Designing a minibinder against the chi subunit of Bartonella DNA polymerase III

A surface that mixes greasy side chains with charged ones poses a double problem. A binder must cover the nonpolar groups closely enough to exclude water, yet any charge it buries along the way needs a partner. The site considered here, on the chi subunit of DNA polymerase III from Bartonella, is such a surface, built largely from loops and helices that carry aromatic, aliphatic and acidic residues.

Target sequence: MVDILFYHLTQSTPENVLPVLVERALNNFDRVTIQCINEERRDAMDKHLWVYADGAFIGHGTECDEYPDLQPVFLTTGNENPNNSTIRFLIEGAVCSDIHSYQRLVVMFDSRDETQLNTARAQWKNYKAQNHNVTYWQQTEDRSWKKKA

Starting binder, 92 residues: SEQERELRRVKRAARRLERLARAHGNPYEGLGDQLIAAIDRNADDLDEARRIVAVAAAFVSDAIFRGVDLREVLTFDTPAGELEVPPDLRRR

Co-folded model of the target and the binder:
């Protein structure tokens, strides 16, 4: 059984939300993988993690960087887990074929994008049918979060 | 310039790595200054500067995860003050 959290974005982008969630995970000594839909988005997120705040830093890398197995945050487009992450983020419609090794799976989707919404609905239905522990958070107008299920 | 601003951010990240190591009980006094010196001496562009800090971040994370002394996995003993990592970990 995996703890699966759905984050329904309505007012923000993954760039706005991911750094906070990732920092919380790293503060608890968890390692993180972020699965992006394609190489363009992976590379954009990689760059964003260098610049997202002046006083903050999240160590991270991709398969193109050295020592992927040592990275606290690994960015990818595939299903691999070279840094032995316990937390995996699926953003923007990314789908992971094997989730059983993770302690937590985070599905982050933008309802303003119909494809992301439909993918998330299918993932929700599938994970609920597999009896995973699924929770659902929806972003409010003031960018806070409300538990919906 | 924007490239100068980005380089300053990379150098601040180097200092944060020292604070991170200390916060996790693995202090390495002077790590931030040594990383910045390595950047100033050895990095020809922003990508090289980022690479130096990213490698350091990977080994800081690994040392914390495995519970080994960070001073044993990151050194700067070359004449140029280059960041050195254990040879046996280069191929992981």
């Amino acid at each position: 059984m995996v703890d699966i959290l759905f984050y329904h974005l309505t007012q923000s982008t993954p760039e706005n939300v991911l750094p906070v969630l990732v920092e919380r995970a790293l503060n608890n000594f968890d390692r993180v993988t972020i699965q992006c839909i394609n190489e363009e988005r992976r590379d954009a997120m990689d760059k964003h993690l260098w610049v997202y705040a002046d006083g903050a830093f999240i160590g991270h890398g991709t398969e193109c960087d050295e020592y992927p197995d040592l990275q606290p945050v690994f960015l990818t487009t595939g299903n691999e887990n070279p840094n032995n992450s316990t937390i995996r983020f699926l953003i923007e419609g990314a789908v992971c074929s094997d989730i059983h090794s993770y302690q937590r799976l985070v599905v982050m989707f933008d309802s303003r994008d119909e494809t992301q919404l439909n993918t998330a609905r299918a993932q929700w239905k599938n994970y609920k049918a597999q009896n995973h522990n699924v929770t659902y958070w929806q972003q409010t107008e003031d960018r806070s979060w409300k538990k919906k299920a | 310039s924007e490239q100068e601003r980005e380089l300053r951010r990379v150098k601040r990240a180097a200092r944060r790595l020292e604070r991170l190591a200390r916060a996790h009980g693995n202090p390495y006094e002077g790590l931030g200054d040594q990383l910045i010196a390595a950047i100033d001496r050895n990095a020809d562009d922003l990508d090289e500067a980022r690479r130096i800090v990213a490698v350091a971040a990977a080994f800081v994370s690994d040392a914390i995860f495995r519970g080994v002394d960070l001073r044993e996995v990151l050194t700067f003993d070359t004449p140029a003050g280059e960041l050195e990592v254990p040879p046996d970990l280069r191929r992981r």

The binder meets the target mainly through helices 1 and 3, which lie against target W50, F57, Y67 and L70. Each step makes an edit to the baseline, meaning the best design so far, and is judged against it. All structures and changes in binding described here are computed predictions, and none has been measured.

1. R92Y changes the binder's C-terminal residue, a loop arginine that forms a salt bridge with target D69. The variant is predicted to bind less strongly than the baseline, and the edit is dropped. Y92 finds no lasting contact with the target. Elsewhere, binder R9 gains a hydrogen bond to the backbone of target V51, while binder R16 leaves target A56. Losing the charge pair is a plausible cause, since a neutral ring cannot replace it.

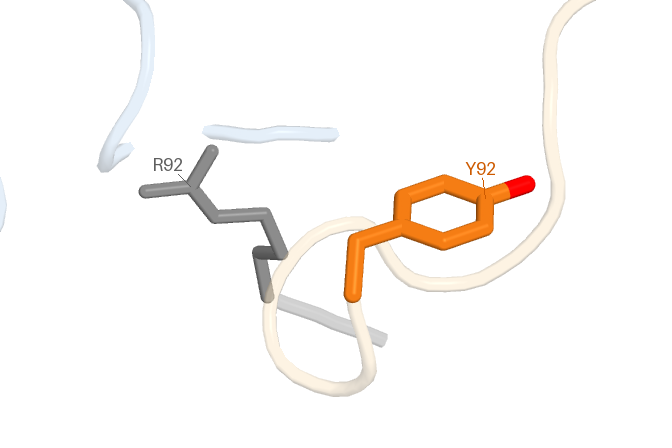
R92Y, with the old binder laid onto the new pose, the old side chain in gray and the new one in orange; target residues, blue in the close-ups, are too distant to be drawn here. The close-ups each come from a single predicted structure, whose polar contacts are dashed; the text follows the consensus of the predictions, so the two can differ.

2. A13E places a carboxylate in helix 1, where the alanine methyl group rests on target F57. Predicted recognition of the target is far poorer, and alanine stays. The variant has no reliable bound pose, so its contacts cannot be described. A likely explanation is that glutamate is both too long and too polar for a spot pressed against an aromatic ring, where it would shed water with little in return.

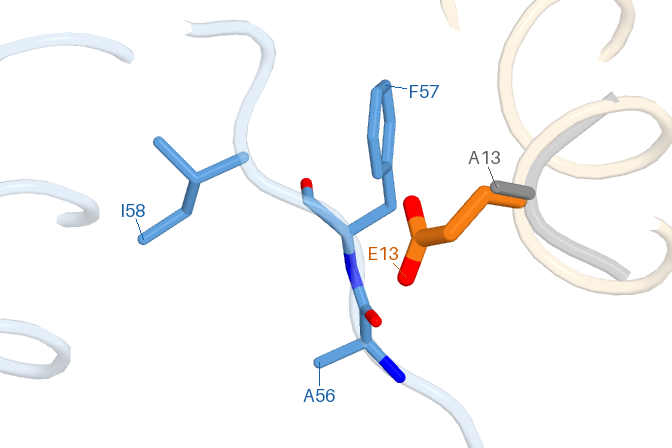
A13E, with the variant laid onto the earlier design's pose, beside target A56, F57 and I58.

3. D62P replaces a helix 3 aspartate that lies against target L70. Placed in the baseline, it shifts predicted binding sharply for the worse and is discarded. Again the complex cannot be modelled with confidence. Proline lacks the amide hydrogen that a helix needs and may distort one that carries much of the interface. The edit also removes a negative charge, and this step cannot separate the two effects.

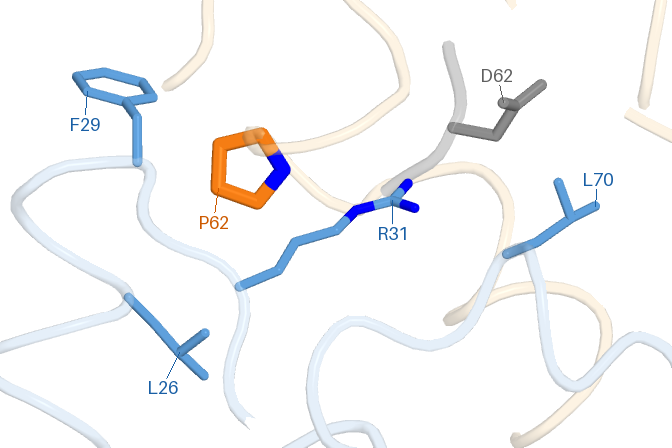
D62P, with the variant laid onto the earlier design's pose, near target L26, F29, R31 and L70.

4. E6D shortens an acidic side chain in helix 1 that only grazes target V51. The edit is classed as neutral for predicted affinity, so the baseline stands. D6 brushes V51 just as lightly, and farther away binder A58 picks up a contact with target Q71. Position 6 appears to lie at the rim, where one methylene group matters little.

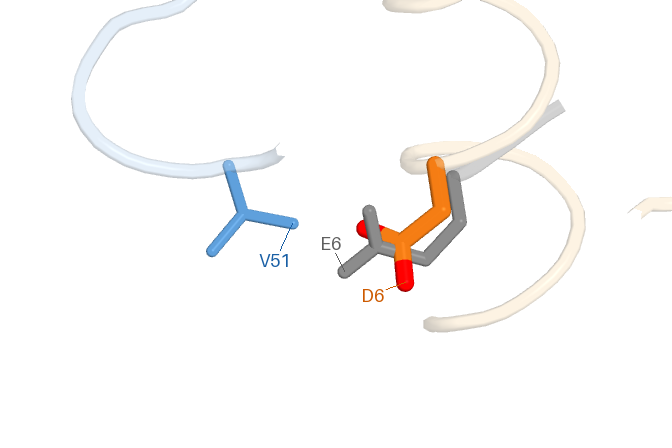
E6D, shown with target V51.

5. D62S exchanges the aspartate that touches target L70 for a small, uncharged residue. According to the model, this likely diminishes binding greatly, and D62 is retained. Serine still touches L70, although binder V55 loses its packing against target E66. These contacts hardly account for so large a drop. Serine and proline both lack the carboxylate and are both poor helix formers, so either the charge, which lies near target R31, or the integrity of the helix may be at stake.

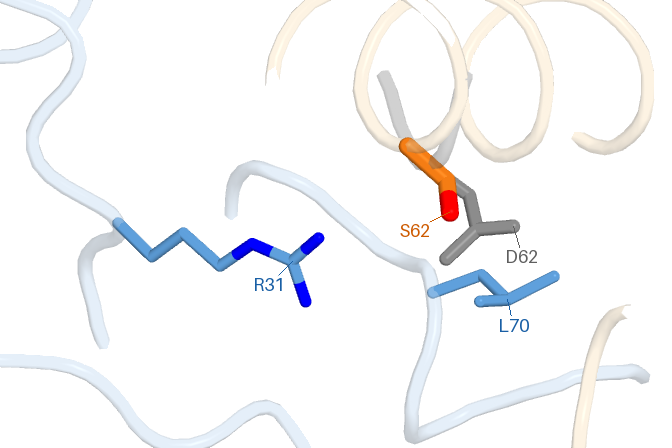
D62S, shown with target R31 and L70.

6. A54R puts a long, positive side chain in helix 3, where alanine touches target W50. It seems from the prediction that this variant binds more strongly, and it becomes the baseline. R54 keeps the W50 contact, forms salt bridges with target D46 and D65, packs against D65 and donates a hydrogen bond to the backbone of target H60. Arginine probably suits the position because its hydrocarbon stem can lie along the tryptophan while its guanidinium tip reaches acids beyond the range of alanine.

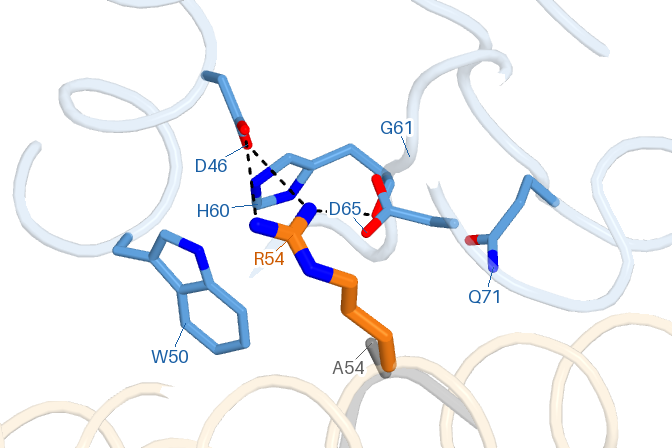
A54R, among target D46, W50, H60, G61, D65 and Q71.

7. R16K substitutes one basic residue for another in helix 1, where the arginine lies against target A56 and F57. Modelled recognition of the target is essentially intact, and the baseline keeps its arginine. K16 holds on to F57 and trades the A56 contact for a hydrogen bond to the backbone of target G55, while the salt bridge between binder R92 and target D69 reappears. A long stem with a positive tip seems sufficient here.

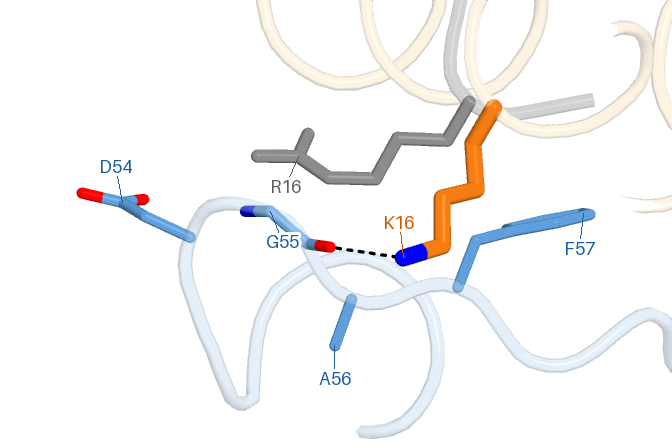
R16K, beside target D54, G55, A56 and F57.

8. R9K makes the same exchange earlier in helix 1, at a residue that packs against target V51. The edit leaves predicted binding about where it was and is not adopted. Lysine covers V51 as arginine did, presumably because the contact needs only the methylene groups they share. Nearby, the salt bridge to target D54 passes from binder R12 to binder R16, which suggests that neighbouring basic residues can stand in for one another.

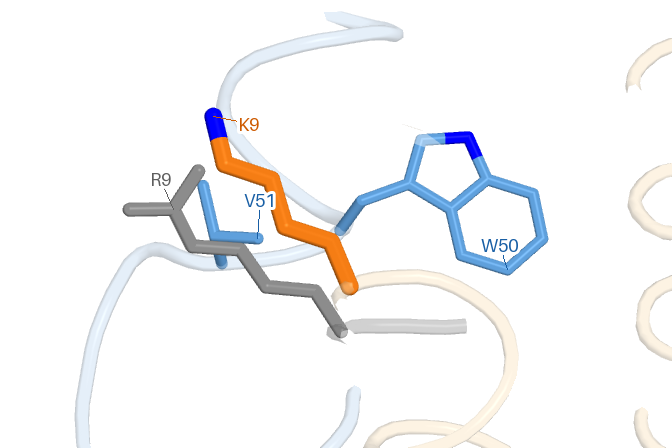
R9K, shown with target W50 and V51.

9. F59Y adds a hydroxyl group to a helix 3 ring that sits against target Y67 and L70. The prediction classes it as affinity-reducing, and phenylalanine remains. Y59 touches the same residues, so the contacts do not explain the loss. One possibility is that the hydroxyl is partly shielded from water without finding a hydrogen-bonding partner.

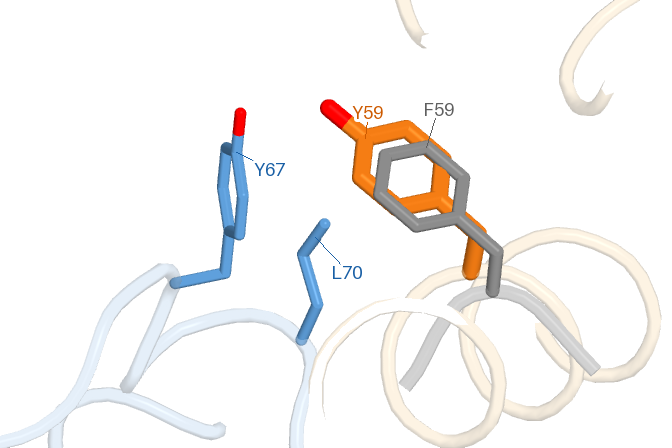
F59Y, against target Y67 and L70.

10. F65L replaces a helix 3 phenylalanine that, in the present baseline, makes only glancing contact with target F29 and R31. By the model's account the edit likely enhances binding, and it joins A54R in the baseline. L65 settles against R31, while binder A58 gains a contact with target Q71 and binder V85 one with target Y67. The smaller, branched side chain may fit this edge better than a rigid ring and let the rest of the binder sit closer.

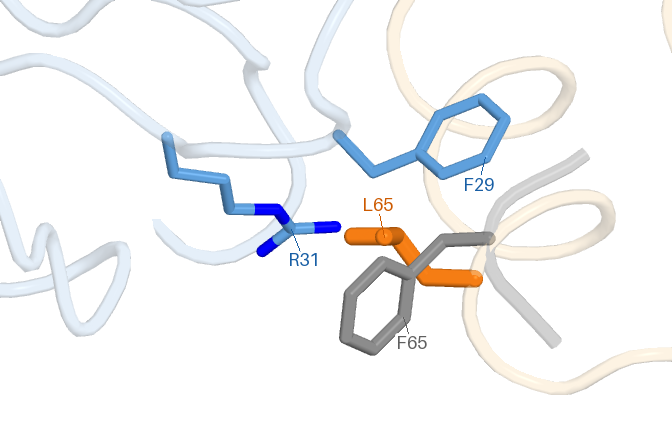
F65L, next to target F29 and R31.

11. A58L enlarges a helix 3 alanine that contacts target L70 and Q71. The variant is expected to bind far less strongly than the baseline and is set aside. Leucine keeps both contacts and adds target Y67, but its neighbours pay for it. Binder R54 loses a backbone hydrogen bond with target Q71, binder V55 leaves target E66, and binder R16 leaves target G55. The extra bulk probably acts as a wedge between surfaces that already fit closely.

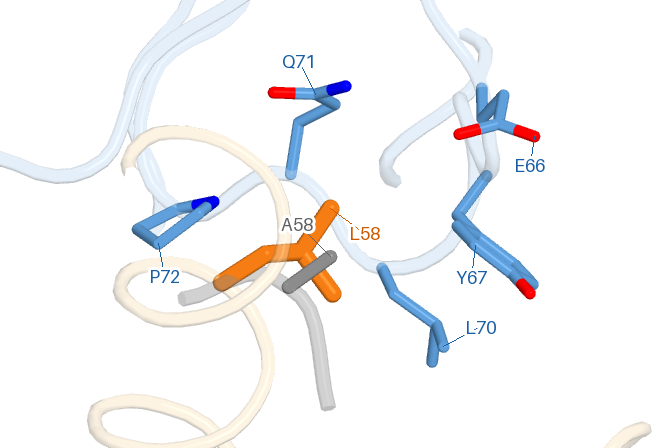
A58L, surrounded by target E66, Y67, L70, Q71 and P72.

12. V85M lengthens a binder loop residue that touches target Y67. Recognition of the target is predicted to be much the same, and the baseline is unchanged. M85 makes no persistent contact with the target. Since the Y67 contact disappears at no evident cost, it probably contributes little, and it is unlikely to be the main source of the gain in step 10.

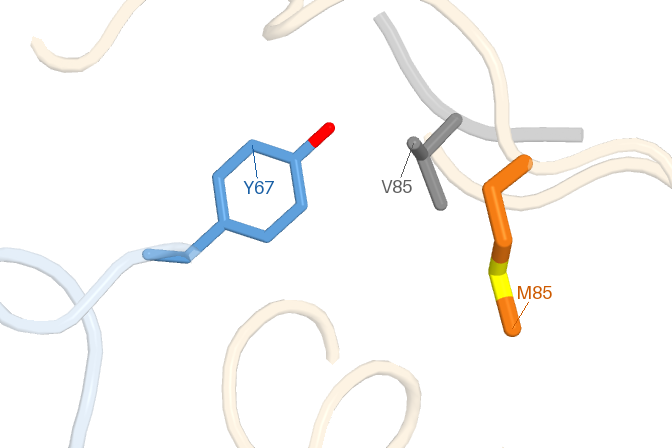
V85M, shown with target Y67.

13. L20R introduces a charge in helix 1, at a leucine that has no stable contact with the target. Placed in the baseline, it shifts predicted binding favorably and is carried forward. R20 forms a salt bridge with target E23, packs against target L26 and A56, and hydrogen bonds to the backbone of target F57. Binder A13 now also touches target W50, and binder R16 moves from target G55 to A53, making a backbone hydrogen bond there. The salt bridge from binder R9 to target D54 is lost, as is the contact of binder V85 with target Y67. As at position 54, the likely advantage is a side chain that crosses nonpolar surface and ends at an acid.

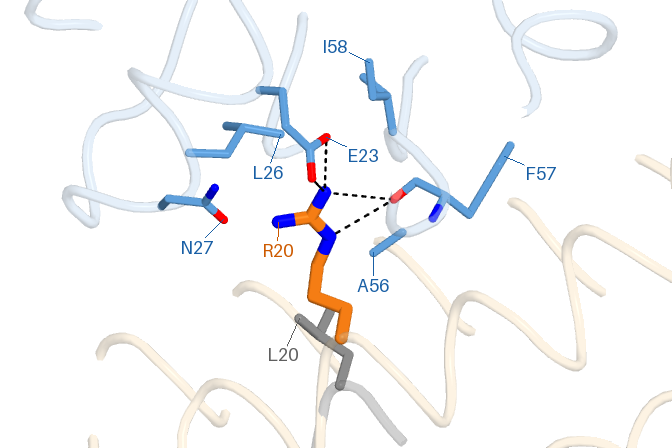
L20R, among target E23, L26, N27, A56, F57 and I58.

14. L17M alters a helix 1 leucine that now only skims target F57. It is classed as affinity-neutral in the prediction, so leucine stays. Methionine packs more fully against F57, binder R20 gains a hydrogen bond to target N27, and binder D62 forms a salt bridge with target R31. The added contacts bring no clear benefit, and either nonpolar side chain appears adequate.

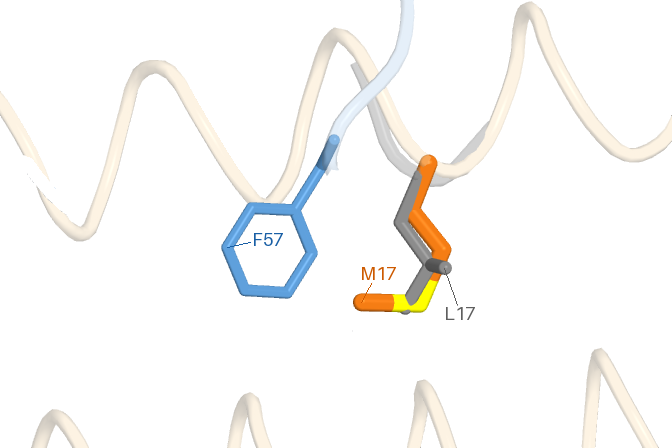
L17M, shown with target F57.

15. L17E puts an acid in place of the same leucine at the edge of target F57. The model indicates that this likely diminishes binding, and the edit is not kept. E17 packs against F57, but the surrounding arginines rearrange. Binder R16 gives up target A53 and pairs with target E23, and binder R20 loses target L26. New links from binder R12 to target D54 and from binder R54 to target H60 evidently do not compensate. Given that methionine is tolerated, the likely trouble is the charge, which is costly to bury beside a ring and may divert the arginines.

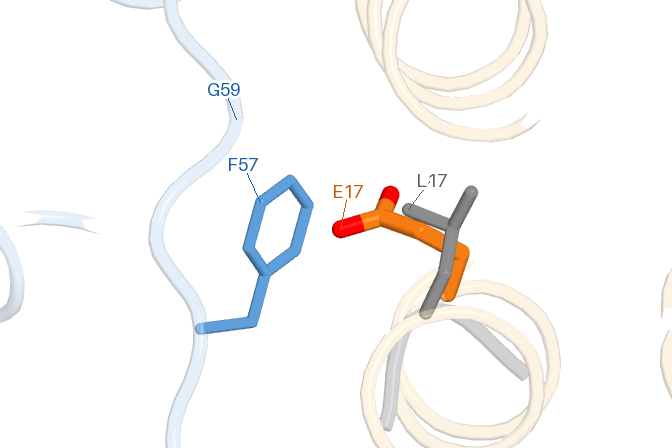
L17E, near target F57 and G59.

16. A58W places the largest side chain at the helix 3 alanine that rests on target L70. The variant is predicted to bind far less strongly, and the baseline is retained. W58 spreads across target H60, D65, Y67, L70, Q71 and P72 and hydrogen bonds to the H60 backbone, and binder D62 pairs with target R31. However, binder R54 no longer packs against target D65, and binder R16 and R20 lose target A53 and A56, respectively. As with leucine, a large residue here seems to win its own contacts by displacing more useful ones.

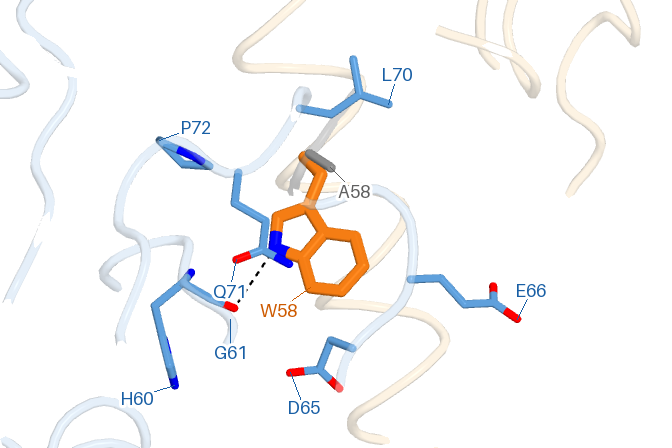
A58W, among target H60, G61, D65, E66, L70, Q71 and P72.

The best design overall combines A54R, F65L and L20R. It is predicted to bind far better than the starting design, and its interface is modelled with confidence.

Final binder: SEQERELRRVKRAARRLERRARAHGNPYEGLGDQLIAAIDRNADDLDEARRIVRVAAAFVSDAILRGVDLREVLTFDTPAGELEVPPDLRRR

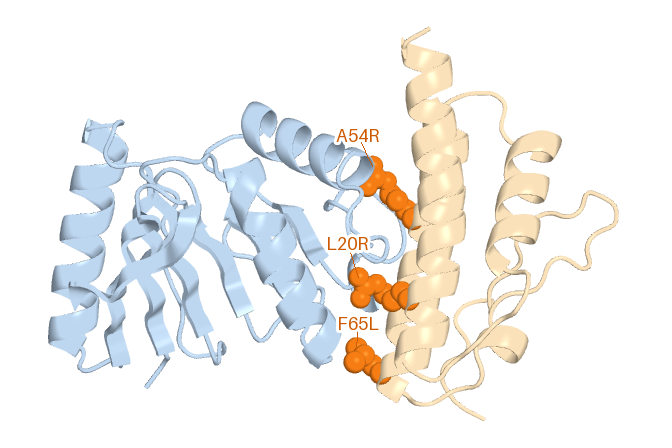
The whole final complex, with the target in pale blue, the binder in pale orange and the side chains that differ from the start as orange spheres.

The predictions favor a binder that covers this target's nonpolar residues closely and reaches its acids with long, basic side chains. Binder V10, A13, V53 and A57 lie over target W50 and F57, while binder V55, A58 and F59 cover target Y67 and L70. Arginine is favored at binder position 54, facing target D46 and D65, and at position 20, facing target E23. Leucine is preferred to phenylalanine at binder position 65, beside target F29 and R31, and aspartate to serine or proline at position 62.

On the binder, positions 13 and 58 do best with alanine among the residues tried, and position 17 with a nonpolar side chain. Conservative edits at positions 6, 9, 16 and 85 make little predicted difference. The changes to avoid are acids against target F57, bulk at binder position 58, a hydroxyl on binder F59 and tyrosine in place of binder R92.